Engineer: The target is the ribonuclease P protein component from an unclassified Desulfotomaculum: MSSCFRIIKKNREFRWVFRVGRSVSNSSLVLYIRRNKDSSEKRFGFSVGKKVGKAVVRNRVKRLLKEICRVNKEVFPCGNDYVIIARKSAALENYHTLLDKLFLLLKKNQGGRAAGKASLGKTSLGKT

The starting design is a 64-residue minibinder: DEEEEKEKMKDEIFKIFMKAAEDIIDAFDELSKKYSSELVSNALDALLNALKRAFGSAMSIVEQ

Modelled complex:
Amino acid sequence: MSSCFRIIKKNREFRWVFRVGRSVSNSSLVLYIRRNKDSSEKRFGFSVGKKVGKAVVRNRVKRLLKEICRVNKEVFPCGNDYVIIARKSAALENYHTLLDKLFLLLKKNQGGRAAGKASLGKTSLGKT
Amino acid sequence: DEEEEKEKMKDEIFKIFMKAAEDIIDAFDELSKKYSSELVSNALDALLNALKRAFGSAMSIVEQ
């Protein structure tokens, strides 16, 4: 029984993230992040467009991204929905490369906004 | 009924926006080959966030 990890499958759930979320990107991935009203939940949506490759390639990329998020779910702050869109170059990348690229996007999203306030010895992950 | 029709319309508009986002991302992949990957990605971020705002407005109109 999974407790904290959930996959977004319905278009209406994707619509929610796109409606209010913020995007960050790099050469391989686009990440949309939206705060979830259910602050203890985190949900993951995955989109691999037809331009990434044939069905076999798209399914492989989607499976890699799902596994990366599942294994590393603790790195993703709770109370958010995440939609991950694979870019064309993701078709050629392995698990480790995609993992690194996704983590850099999480850092880009947090670091770009957190630079202005001094924190007296506390981690920035707990800041609202 | 009316709620079912609105849900269908929201899905169709969403598909249009997702296709637009994918096309934009693909075009920016080509730019990344010519220009700084970080600058291109930042410009892509700005454009995708603008597209997301437009999508939100479209959804609000349908829900009226």

What does the site offer?

Analyst: A target helix carrying Arg15, Phe18 and Arg19 lies beside strands bearing Ser23, Ser25, Tyr32 and Ile85. All structures and outcomes here are computed, not measured. The starting binder has no reliable placement, so its contacts are unknown. Replacements are always in the binder; the residues they touch are the target's.

Engineer: Is a first-helix mutant with Phe14→Met and Met18→Lys predicted to bind better, worse or the same?

Analyst: Worse. It still lacks a dependable pose, leaving the cause unclear.

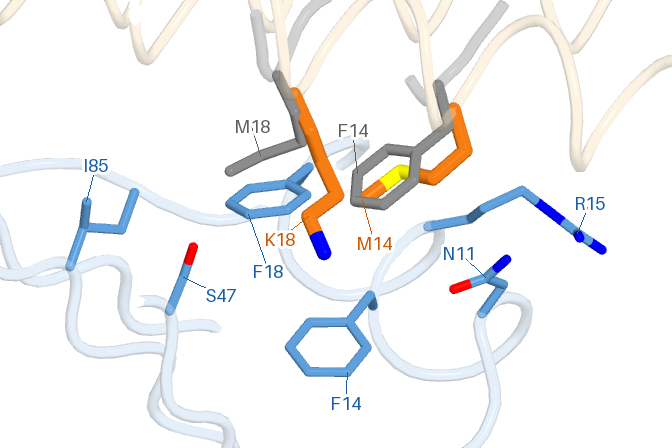
Phe14→Met and Met18→Lys with target Arg15 and Phe18; old side chains are gray, new ones orange and target residues blue. Dashes in these pictures mark polar contacts in a single prediction; the text counts only contacts that most of the models share.

Engineer: How would binding shift with Leu48→Phe and Gly56→Ile in the second helix?

Analyst: It is predicted to weaken. Both add bulk, but no trustworthy placement shows whether that matters.

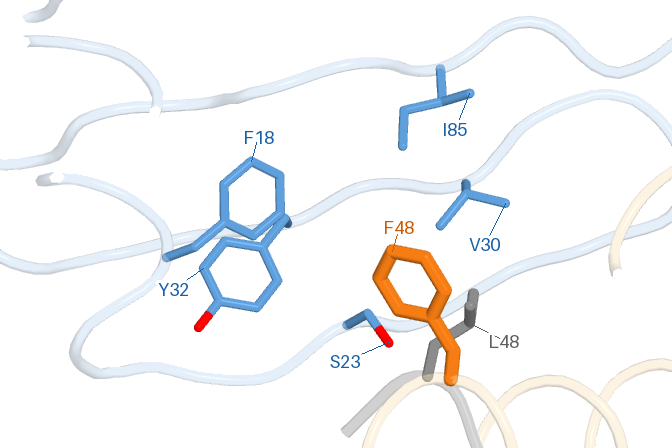
Leu48→Phe with target Ser23, Val30 and Tyr32.

Engineer: Will Ser32→Glu and Met59→Ile, one in each helix, make binding worse?

Analyst: No, better by prediction, and both carry forward. A pose emerges: Glu32 meets Ser27 and forms a salt bridge with Arg87, while Ile59 rests against Arg19. Either could help anchor the binder.

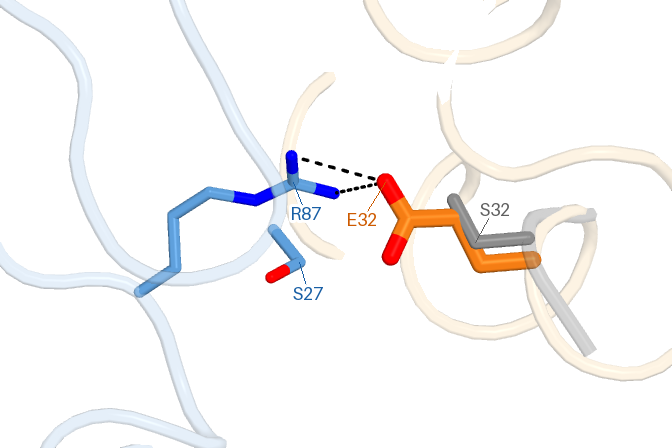
Ser32→Glu with target Ser27 and Arg87.

Engineer: In the binder's first helix, Glu7 pairs with Arg15, and Lys10 lies against that same positive residue. Would Glu7→Arg and Lys10→Leu tighten or loosen the grip?

Analyst: Loosen it, the prediction says. The placement becomes uncertain; arginine might repel target Arg15.

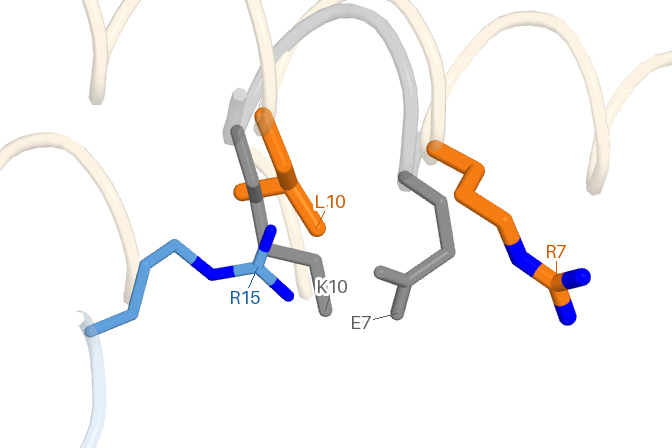
Glu7→Arg and Lys10→Leu with target Arg15.

Engineer: Binder Leu48 touches Val30, and Ile59 touches Arg19. How do Leu48→Ile and Ile59→Tyr compare with the best design so far?

Analyst: Predicted binding is worse, without a settled pose. The altered shapes may fit poorly.

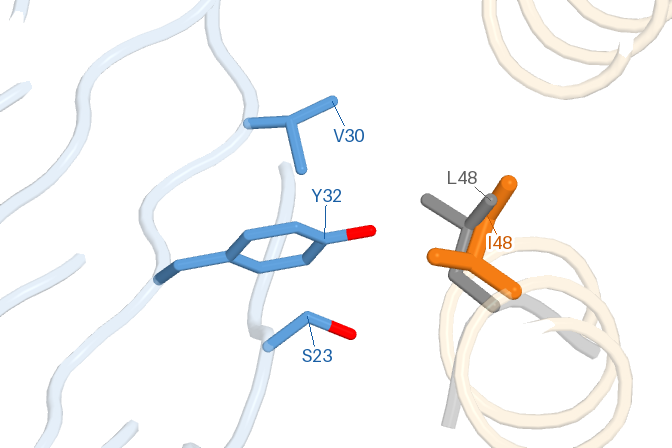
Leu48→Ile with target Ser23, Val30 and Tyr32.

Engineer: In the binder's second helix, Asp45 hydrogen-bonds to Ser25 and pairs with Lys108, while Asn49 bonds to Ser23. How do Asp45→Leu and Asn49→Leu change binding?

Analyst: They sharply erode predicted binding, and no reliable pose remains. Leucine side chains cannot make those bonds, a likely cause.

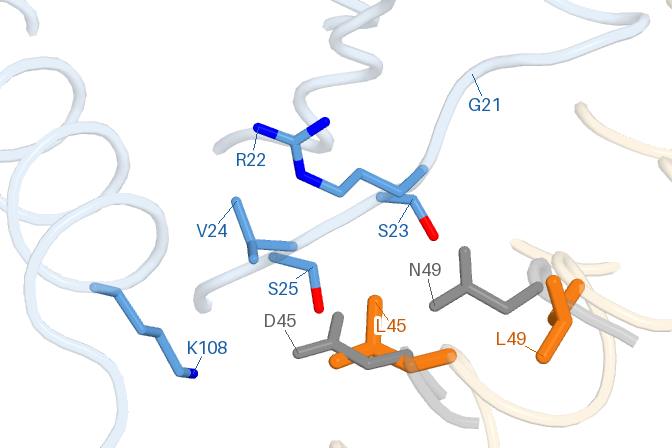
Asp45→Leu and Asn49→Leu with target Ser23, Ser25 and Lys108.

Engineer: In the binder's first helix, Phe14 contacts target Asn11, Phe14, Arg15 and Phe18, while Glu22 grazes Ser47 and Gly49. Would Phe14→Leu and Glu22→Tyr tighten or loosen the grip?

Analyst: Tighten it greatly, as modelled, and both stay. Leu14 keeps all those partners except target Phe14. Tyr22 hydrogen-bonds to Ser47 and the Val48 backbone, and lies against Val48, Gly49 and Ile85. Its ring and hydroxyl plausibly fill an underused patch, though neither replacement is isolated.

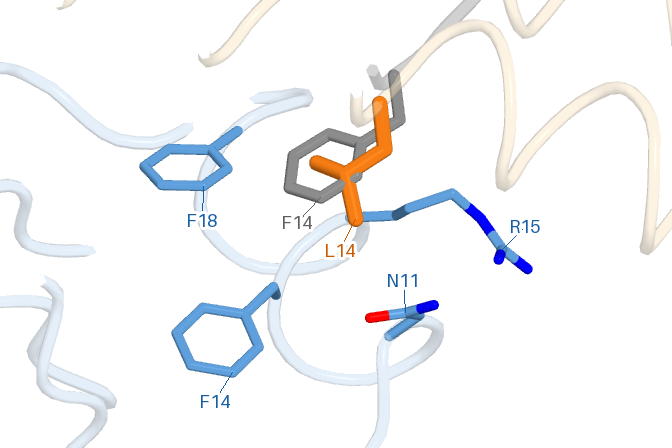
Phe14→Leu with target Asn11, Phe14, Arg15 and Phe18.

Engineer: Binder Leu14 touches Asn11, Arg15 and Phe18; Asp45 holds Ser25 and Lys108. Is a mutant with Leu14→Gln and Asp45→Leu better, worse or the same?

Analyst: Far worse, by prediction. Gln14 bonds to Asn11 and Arg15 but leaves Phe18. Leu45 still touches Val24 and Ser25, without the hydrogen bonds or salt bridge. Those losses apparently outweigh the gains.

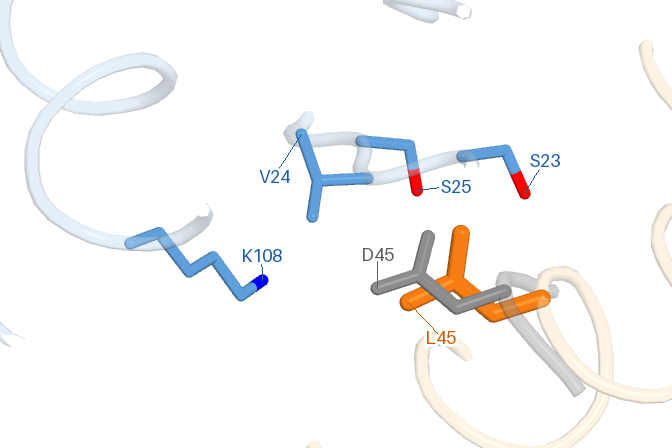
Asp45→Leu with target Val24, Ser25 and Lys108.

Engineer: Binder Glu7 pairs with Arg15, and second-helix Asn42 bonds to Lys108. How would binding shift with Glu7→Met and Asn42→Glu?

Analyst: It is expected to weaken greatly. Met7 only skims Arg15, while Glu42 gains a salt bridge to Lys108. That trade doesn't explain so large a drop.

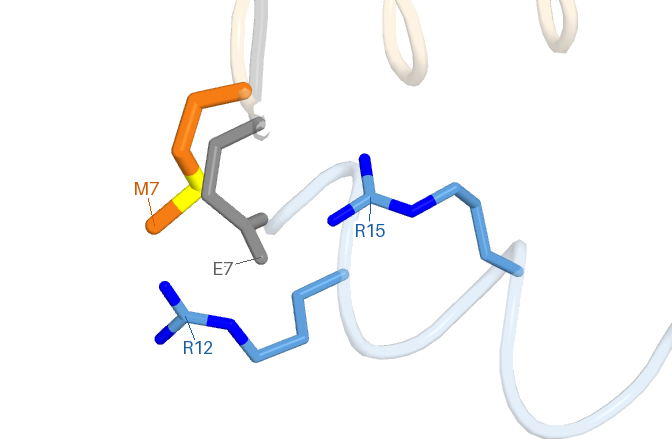
Glu7→Met with target Arg12 and Arg15.

Engineer: Binder Lys10 sits against Arg15, and Tyr22 covers the patch around Val48. Will Lys10→Glu and Tyr22→Asn make binding worse?

Analyst: Yes, far worse, as computed. Glu10 gains a salt bridge to Arg15, but Asn22 scarcely reaches Ile85. Better charge pairing seemingly cannot repay the lost tyrosine contacts.

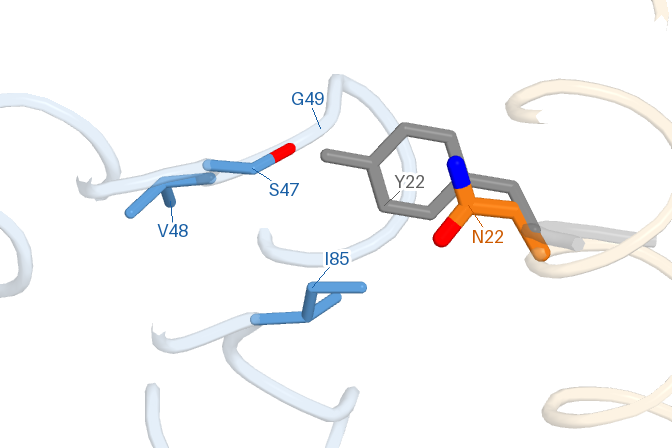
Tyr22→Asn with target Ser47, Val48, Gly49 and Ile85.

Engineer: Binder Glu7 and Lys10 both meet Arg15. What do Glu7→Pro and Lys10→Arg do to binding?

Analyst: They erode predicted binding severely, leaving the pose uncertain. Proline may disrupt the helix, and arginine keeps like charges together.

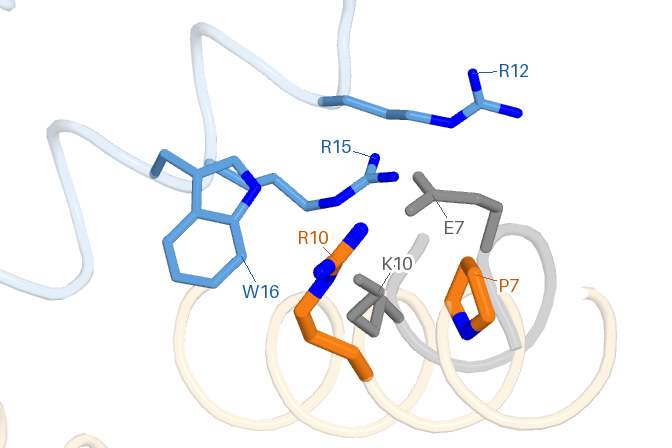
Glu7→Pro and Lys10→Arg with target Arg12, Arg15 and Trp16.

Engineer: Binder Leu14 reaches Phe18, and Tyr22 bonds to Ser47 and Val48. Would Leu14→Thr and Tyr22→Ser tighten or loosen the grip?

Analyst: Loosen it greatly, as modelled. Thr14 loses Phe18, and Ser22 finds no lasting partner. Both are probably too short.

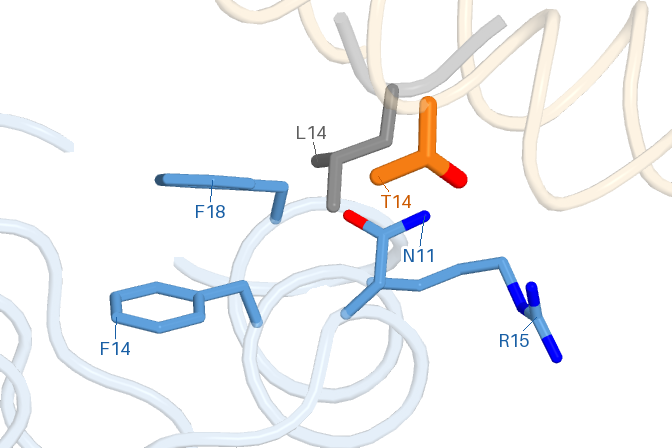
Leu14→Thr with target Asn11, Arg15 and Phe18.

Engineer: The binder's second-helix Leu44 only brushes Ser25, Val30 and Arg87. Is Leu44→Ile with Leu14→Thr better, worse or the same?

Analyst: Predicted binding is far worse. Ile44 stays marginal, and Thr14 keeps only Asn11. With binder Tyr22 intact, this suggests position 14's packing matters, though isoleucine could contribute.

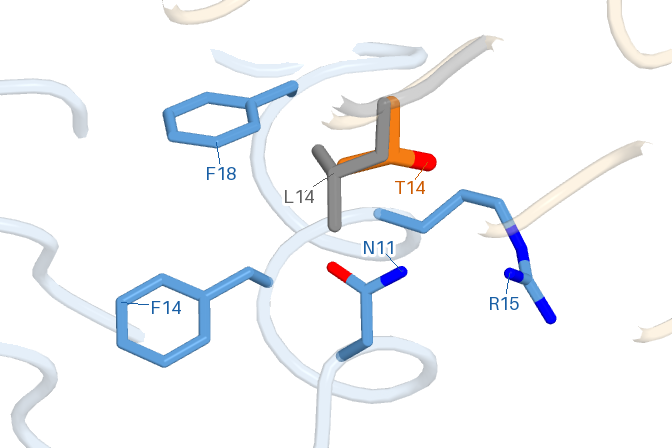
Leu14→Thr with target Asn11, Phe14, Arg15 and Phe18.

Engineer: The binder's first-helix Ala21 has no steady partner, and second-helix Ser41 bonds through its backbone to Ser25. How would binding shift with Ala21→Leu and Ser41→Asn?

Analyst: It is predicted to strengthen, and both are kept. Leu21 reaches Tyr32 and Ile85. Asn41 retains the backbone bond, nestles against Ser25 and Asn26, and hydrogen-bonds to Arg87. Longer side chains probably close gaps.

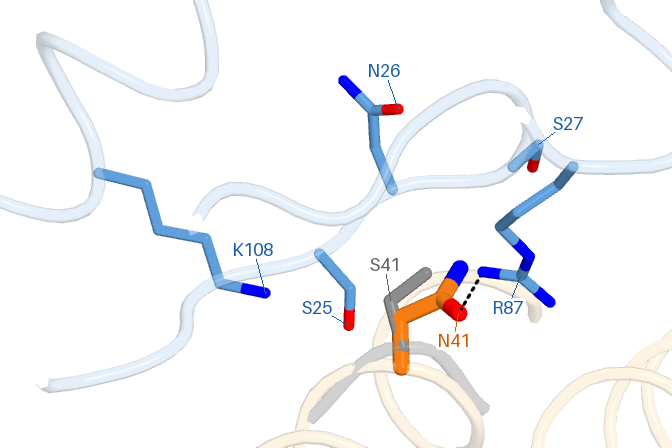
Ser41→Asn with target Ser25, Asn26 and Arg87.

Engineer: In the binder's second helix, Lys52 bonds to the Val20 and Gly21 backbones and touches Tyr32; Gly56 grazes Arg19. Will Lys52→Arg and Gly56→Ser make binding worse?

Analyst: No, better by prediction, making this the best design so far. Arg52 bonds to the backbones of Phe18, Arg19 and Gly21, and Ser56 to Arg19's backbone and side chain. Arginine's multiple donors likely suit the carbonyls where the target helix ends.

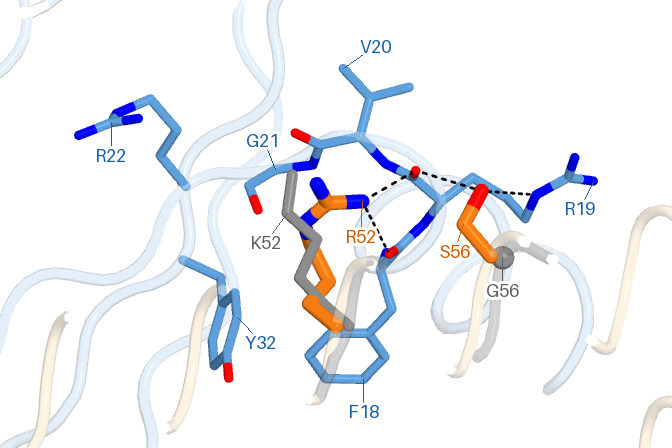
Lys52→Arg and Gly56→Ser with target Phe18, Arg19 and Gly21.

Engineer: Binder Phe17 and Phe55, on different helices, both touch Phe18, and Phe55 also meets Arg15. How do Phe17→Met and Phe55→Ala change binding?

Analyst: They greatly erode computed binding. Met17 retains Phe18, but Ala55 loses both partners, suggesting the ring at 55 matters.

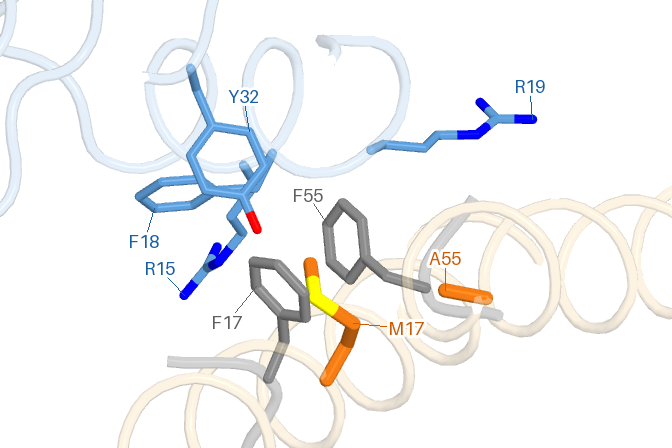
Phe17→Met and Phe55→Ala with target Arg15 and Phe18.

Engineer: Near the binder's end, Glu63 forms a salt bridge with Arg19. Would Glu63→Pro with Phe55→Ala tighten or loosen the grip?

Analyst: Loosen it sharply, by prediction. Ala55 touches only Phe18, and Pro63 loses the bridge. Reduced packing and lost charge pairing may both count.

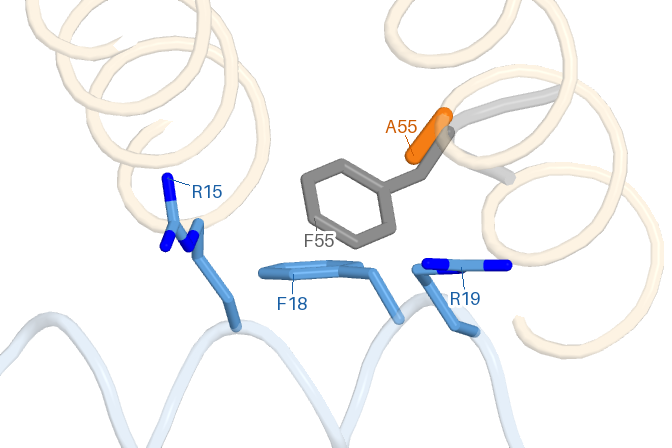
Phe55→Ala with target Arg15, Phe18 and Arg19.

Engineer: Binder Glu7 pairs with Arg15, and Phe28, on the same helix, skims Arg87. Is a mutant with Glu7→Leu and Phe28→Ile better, worse or the same?

Analyst: About the same in predicted binding, and neither is kept. Leu7 merely brushes Arg15, and Ile28 stays peripheral, so that salt bridge appears dispensable here.

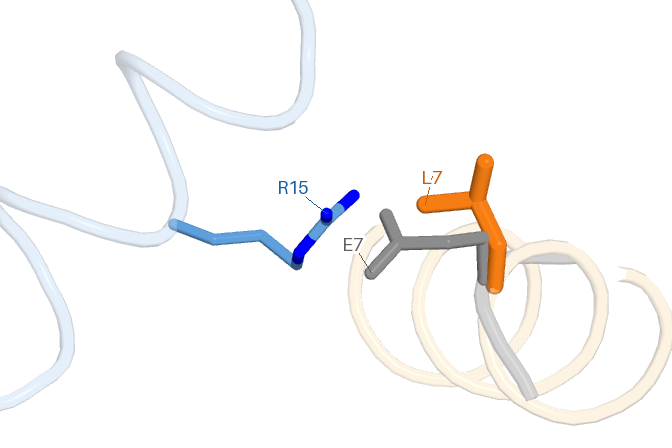
Glu7→Leu with target Arg15.

Engineer: Which design is best overall?

Analyst: The one carrying Phe14→Leu, Ala21→Leu, Glu22→Tyr, Ser32→Glu, Ser41→Asn, Lys52→Arg, Gly56→Ser and Met59→Ile. It has a confident modelled interface and is predicted to bind far better than the start: DEEEEKEKMKDEILKIFMKALYDIIDAFDELEKKYSSELVNNALDALLNALRRAFSSAISIVEQ

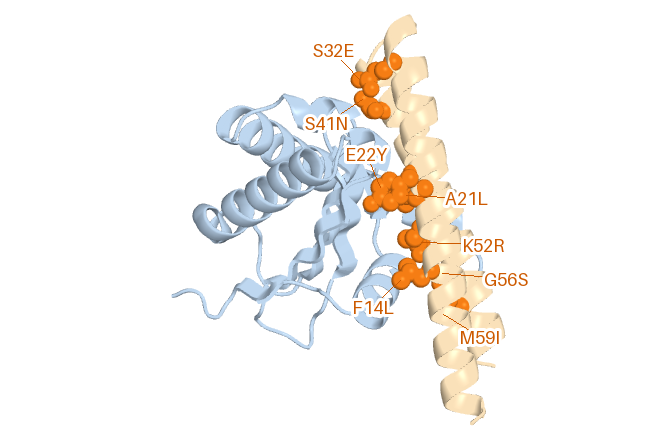
The final complex, with the target pale blue, the binder pale orange and side chains that differ from the start as orange spheres.

Engineer: What does this target want from a binder?

Analyst: Replacements come in pairs, so individual roles are inferred. The predictions favor a nonpolar center: binder Leu14 and Phe55 against target Arg15 and Phe18, leucine at 21 against Tyr32 and Ile85, and tyrosine at 22 reaching Ser47 and Val48.

Around it, they favor hydrogen bonds from binder Asp45 and Asn49 to target Ser25 and Ser23, and from binder Arg52 and Ser56 to the backbone around target Arg19. Acidic side chains at binder positions 32, 45 and 63 complement target Arg87, Lys108 and Arg19, with binder Asn41 also engaging Arg87.

They disfavor small or polar replacements for binder Leu14, short ones for Tyr22 or Phe55, leucine at 45, and proline in the helices. An added salt bridge does not by itself assure stronger predicted binding.